Substitutions in a minibinder against a Polyangia aldehyde-activating protein

Target, an aldehyde-activating protein from Polyangia: MDHDDTTRDAAATNATRTLHGSCHCGLVRFEVDHDPTAEATGCNCVNCTKVGVAGLIVNPAAFRLVQGEDALGMYTWGASGMRRYFCNHCGVHGFVRGNVAELGGEYVSVSLHSIDGVEITEVKVAHWDGRHDNWQAGPRETPWPILDAEIAVPVEV

Starting minibinder, 91 residues: GLDIEDQEFDSVEEFLAFARELLKEVKKNPGARKELKKQFKKLLKKKQKKLQKLFKNGQSYKMALMMIYQLIDNPNAAVGFAKMLAAAASQ

Backbone model:
């Protein structure tokens, strides 16, 4: 039982590709430049679990809304500064825009499940324990529990 | 290798500069990845409250850790986050 995949040449052989995403009804369409070997990000925070999302987190320059700006709804919550966009017609979410000044500004998190033409069951998801503010533990290959009694200190807002 | 034992951070920029050095070491020495990741987790546990205080909000801290761990596991990834992390460290 040896894991020998050092991925020493993966980045050299994988080019960023333009992936296409959409809502269900077709009104909202977008593109994201993405490295197909990169993991998606999952979190057990309340918002992410209620949406059912894993994100492809990119610089805004890698993301383009191609169609459907007038069809977008937007949800924001708490002091997070995150704006979750979804199609107002069919309800399907597509992406989040966020801003983290300390890390150089804006980012976009694109829903893996809204990407067309990708075998999403084969994309690895790095799972984080945001519900318990346990970021120092890092990600793991399986989701963190959500049923523990919540004793975590509320995140500063 | 990278010496973690006396790491002190008085700013986000200092922490991100340290993270850049950690990522360089992981890329340079793939065989040490597991040990470096273990040492990084230990450092985070020890400095948790101070680091959370340096970041102005939990979202910044969360995103920084997500980017660092993602790059430790995939040091050659060409995702936009690597560029953001490098820029934030004030080269």

The target site combines strand residues T41, I57, Y107 and W128, a loop bearing V100, E102 and L103, and a helical stretch containing W135 and Q136. Binder helix 3 supplies most of the starting contacts: its M63 lies against target I57, V100 and Y107, its A64 and M67 meet target L103, and its L65, M66 and Y69 gather around target W128. All structures and binding effects here are computed predictions, not measurements.

Each design modifies the running best, initially the starting sequence, and is compared with it. Substitutions always refer to the binder.

Design 1, M63K+A64G, underperforms in silico. The prediction no longer places the binder reliably, so new contacts cannot be assigned. Lysine brings a charge to where methionine met target I57, V100 and Y107, while glycine removes the methyl group facing target L103 and tends to destabilize helices. Either could be responsible, and neither is kept.

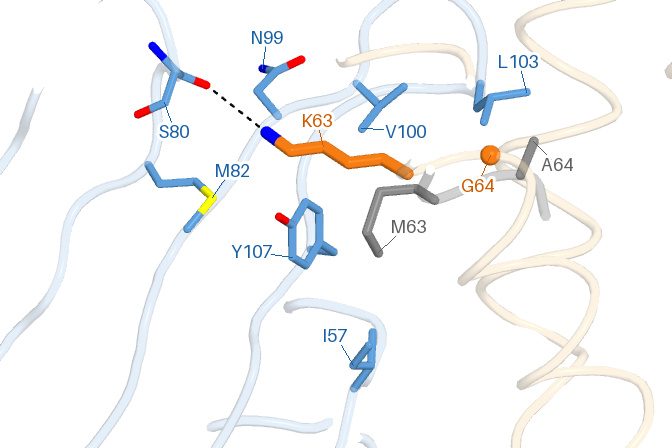
M63K+A64G near target I57, V100, L103 and Y107, with old side chains in gray, new ones in orange and target residues in blue. Dashes in these pictures mark polar contacts in a single prediction; a bond that most other predictions lack is treated as absent in the text.

In design 2, Q52R, computed binding goes up. The glutamine on binder helix 2 has no lasting partner, whereas arginine forms a salt bridge with target D133 and a hydrogen bond to its backbone. A long, positively charged side chain appears well suited to reaching this acidic loop residue. Q52R enters the running best.

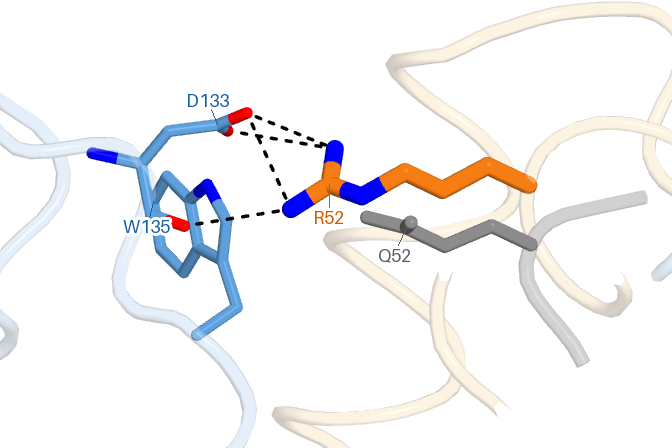
Q52R with target D133 and W135.

Design 3, S60L+A64L, comes out level in the prediction and is not adopted. On helix 3, binder L60 gives up serine's hydrogen bond to target E102 and rests against target V100, E102 and L103, while binder position 64 still meets L103. Elsewhere, binder L65 gains target Q136, but binder L16 loses target L103 and binder M63 loses target I57. The gains and losses may cancel.

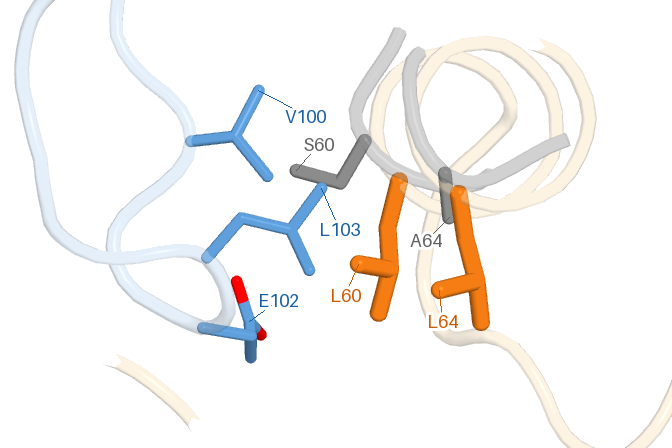
S60L+A64L with target V100, E102 and L103.

Design 4, V12Y+K56Y, is predicted to be harmful and is dropped. Both tyrosines, on helix 1 and in the loop after helix 2, contact target E102 as their predecessors do, and the backbone hydrogen bond from binder position 56 survives. Binder R52 loses its hydrogen bond to the target D133 backbone, which suggests an indirect cost that cannot be assigned to either substitution.

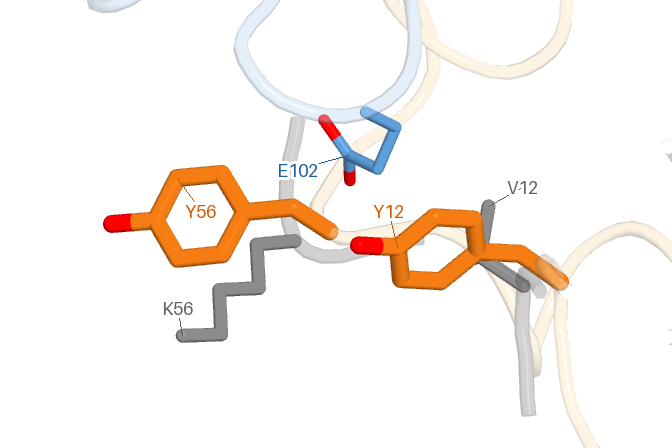
V12Y+K56Y beside target E102.

Design 5, F55M+A78L, comes out behind in the prediction. In the loop after binder helix 2, F55 only grazes target E102 and L103, whereas M55 lies against target W135 in a shifted pose. Binder loop position 78 has no stable contact before or after. Binder K37 gains a salt bridge to target E39, but the one between binder R52 and target D133 disappears, as does packing by binder L16 and L44. The rearrangement seems to cost more than it returns, and the pair is discarded.

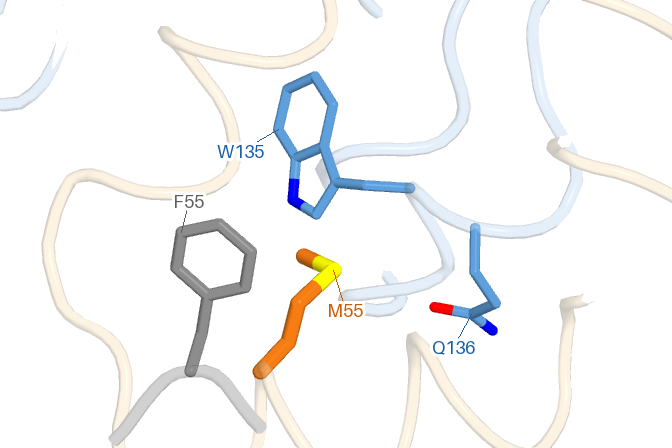
F55M near target W135 and Q136, with the old binder superimposed on the new pose.

With L54M, design 6 leaves computed binding about the same. Either hydrophobic side chain at this helix 2 position merely brushes target E102, consistent with a peripheral role. Binder F81 loses contact with target I57 at no evident cost. Leucine stays.

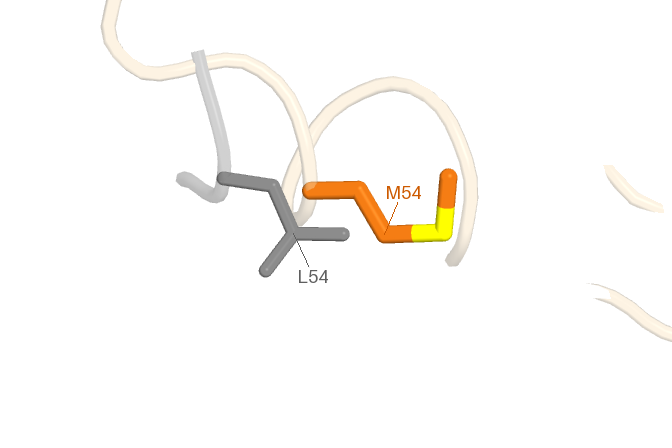
L54M, with no target residue near enough to be drawn.

For design 7, A64F, computed binding goes down. Phenylalanine touches target L103 just as alanine does, while binder L16 loses its contact with that residue. The ring may crowd this part of the interface, but the same loss accompanies the neutral design 3, so the contacts do not fully explain the result. Alanine is retained.

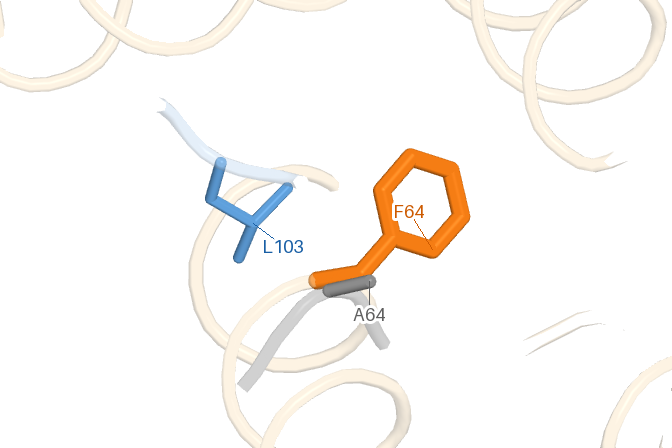
A64F beside target L103.

Design 8, Y69F, is predicted to be harmless, though without benefit, and is not carried forward. Removing the hydroxyl from this helix 3 residue eliminates a hydrogen bond to the target Q136 backbone, but the ring remains against target W128, G138 and P139. Aromatic packing thus appears to matter more than the polar contact.

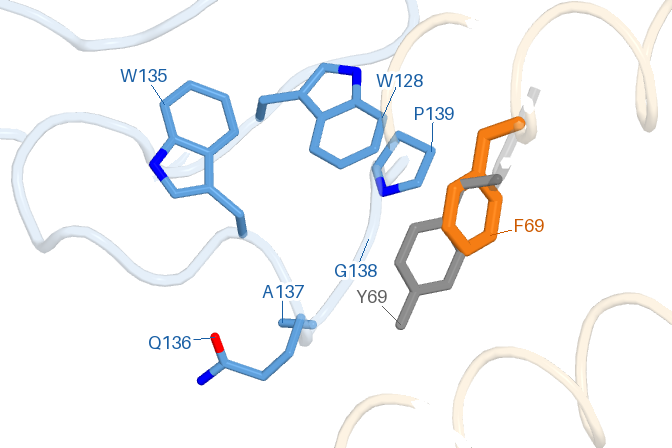
Y69F among target W128, Q136, G138 and P139.

Design 9, R52F+N76D, underperforms in silico and is set aside. Phenylalanine cannot reproduce arginine's salt bridge or hydrogen bond with target D133 and finds no other steady partner. Binder loop position 76 makes no persistent target contact in either form. Losing arginine is the likelier cause, given design 2, although the added negative charge may contribute.

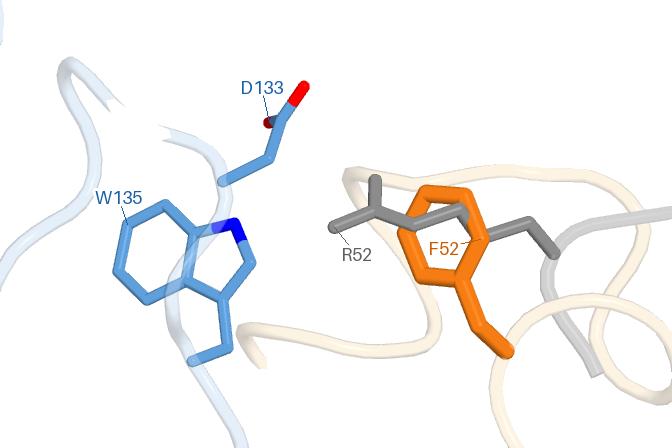
R52F with target D133 and W135.

Design 10, R52N+F55H, comes out far behind in the prediction. The shorter, neutral N52 of the binder hydrogen-bonds to target Q136 instead of D133, and binder H55 takes up a hydrogen bond to target D133. The binder shifts, gaining contacts with target E39, W128 and P139, while its L16, L44 and K56 lose interactions with target L103, Q136 and E102, respectively. The new contacts apparently cannot replace the arginine salt bridge and the original seating. Neither substitution is kept.

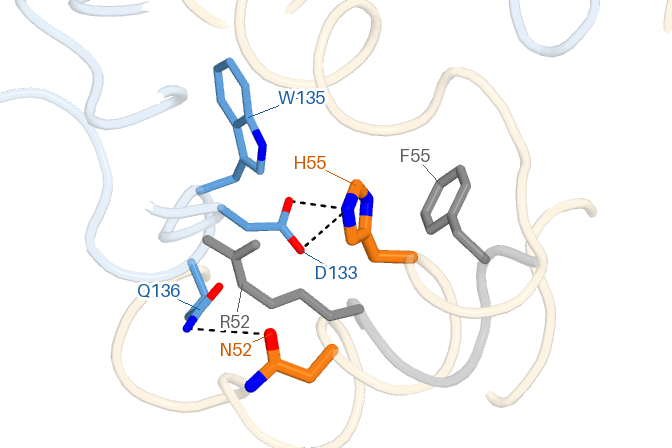
R52N+F55H near target D133, W135 and Q136, with the old binder overlaid on the new pose.

Design 11, N57T+A64W, performs on a par with the running best in silico and is not adopted. Binder loop position 57 loses its faint touch on target E102, and the tryptophan meets target L103. The pose changes, bringing binder Y61 to target W135 and Q136 while separating binder L16 from target L103 and binder M63 from target I57. A large residue at position 64 can therefore be tolerated, perhaps through compensating contacts.

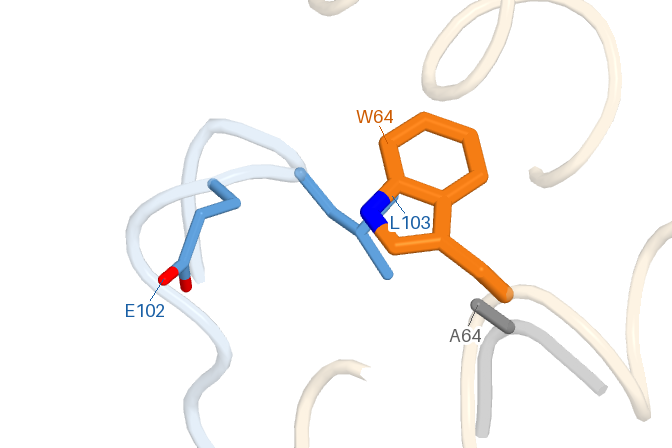
A64W with target E102 and L103.

Design 12, K45Q+G80S, outperforms the running best in silico, and both substitutions are carried forward. On helix 2, glutamine lightly touches target Q136, where lysine has no steady partner. On helix 4, serine skims target V58 and N59, whereas glycine skims I57 and N59. Binder N57 also gains a backbone hydrogen bond to target E102, and binder M63 reaches target L103. The direct contacts are too slight to explain the gain, which may reflect better seating due to either substitution.

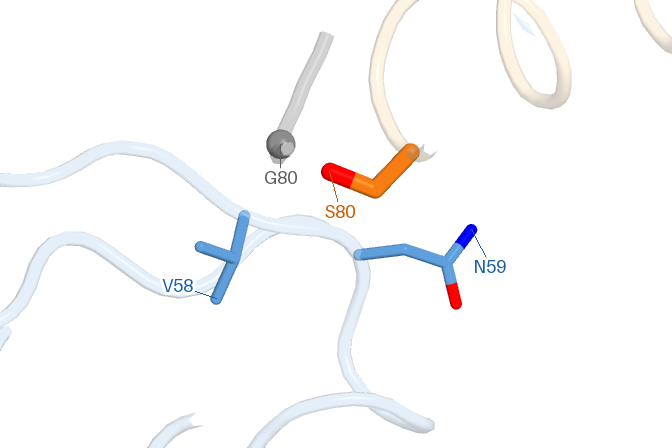
G80S near target V58 and N59, with the old binder superimposed on the new pose.

Design 13, K41R+D73R, is predicted to be helpful and becomes the running best. On helix 2, binder R41 keeps lysine's hydrogen bond to the target A137 backbone and adds packing there. On helix 3, binder D73 sits near the similarly charged target E39, whereas R73 forms a salt bridge with it and leans on target P139. Binder A78 also gains contacts with target A15 and T16. Turning repulsion into attraction is a plausible explanation, although neither substitution is tested alone.

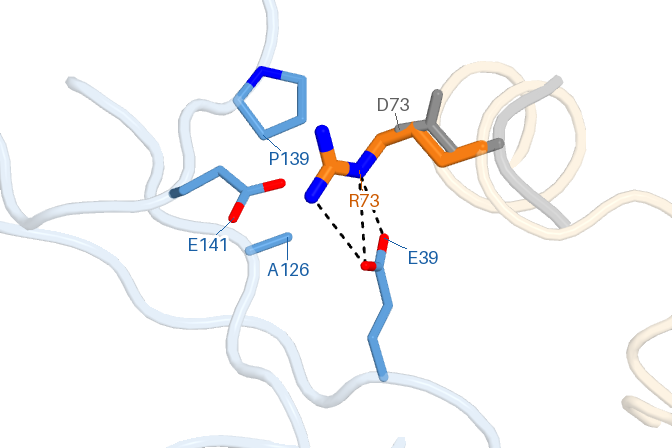
D73R with target E39, A126, P139 and E141.

In design 14, Q48E, computed binding is essentially unchanged. The similarly shaped glutamine and glutamate on helix 2 both lie against target Q136, so the charge seems tolerated. Other binder contacts increase around target W135 and Q136 and thin out around V100 and E102, possibly in balance. Glutamine is retained.

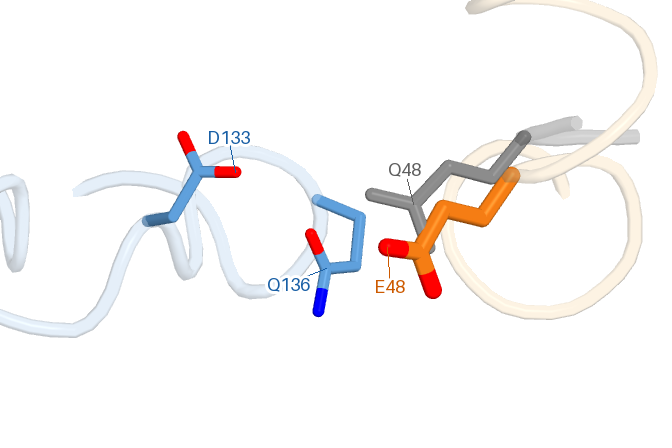
Q48E beside target D133 and Q136.

Design 15, S60A, ties with the running best in the prediction and is not kept. Alanine preserves packing against target V100 and E102 but gives up serine's hydrogen bonds to target E102 and the A101 backbone. Other contacts with E102 also recede, while some form at target W128 and Q136. As in design 3, the hydroxyl appears dispensable.

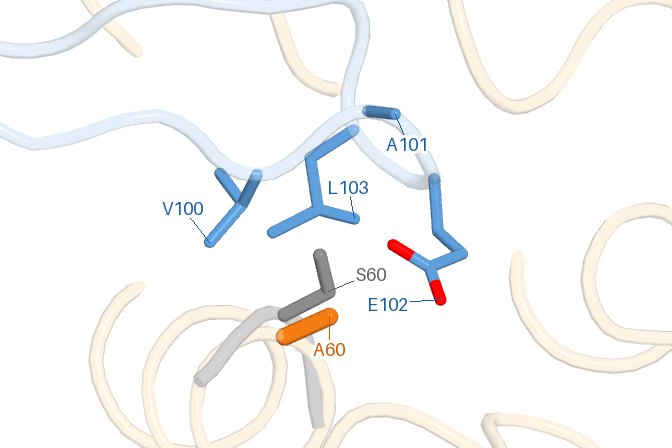
S60A with target V100, A101, E102 and L103.

Design 16 applies Y69F to the updated running best, and computed binding holds steady. The ring again stays on target W128, G138 and P139 without the hydrogen bond to the Q136 backbone. Binder R52 gains a hydrogen bond to target Q136 and binder L65 meets target W128, which may offset any loss. Tyrosine stays.

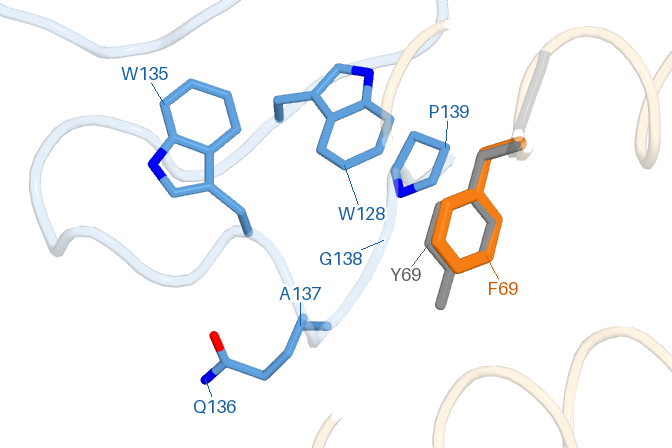
Y69F with target W128 and the segment from W135 to P139.

The best design overall is design 13, which carries K41R+K45Q+Q52R+D73R+G80S. It comes out far ahead of the starting binder in the prediction, and its interface is modelled with confidence.

Final sequence: GLDIEDQEFDSVEEFLAFARELLKEVKKNPGARKELKKQFRKLLQKKQKKLRKLFKNGQSYKMALMMIYQLIRNPNAAVSFAKMLAAAASQ

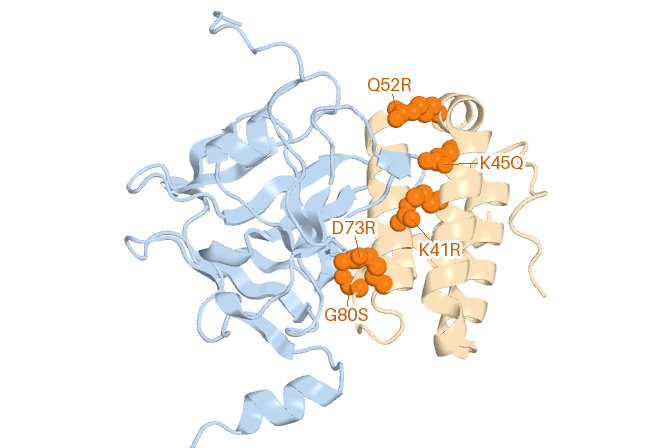
The final complex, with the target in pale blue, the binder in pale orange and side chains that differ from the start as orange spheres.

Against this target, the predictions favor a hydrophobic helix face flanked by positive charges. Binder M63, A64, L65, M66, M67 and Y69 cover target I57, V100, L103, Y107, W128 and W135, although positions 65 to 67 are never varied. Position 69 accepts either tyrosine or phenylalanine, and position 60 does not need a hydroxyl. Alanine suffices at position 64, where no design with a larger residue gains and phenylalanine alone lowers computed binding. Around this core, arginine at binder position 52, facing target D133, has the clearest support. Binder R73, facing target E39, is favored jointly with R41, as is binder Q45 jointly with S80.

The predictions argue against giving up binder R52 and against combining lysine at position 63 with glycine at 64. They also disfavor paired tyrosines at binder positions 12 and 56, and the replacements of binder F55 that accompany a shifted pose, though all of these cautions rest on designs with more than one substitution.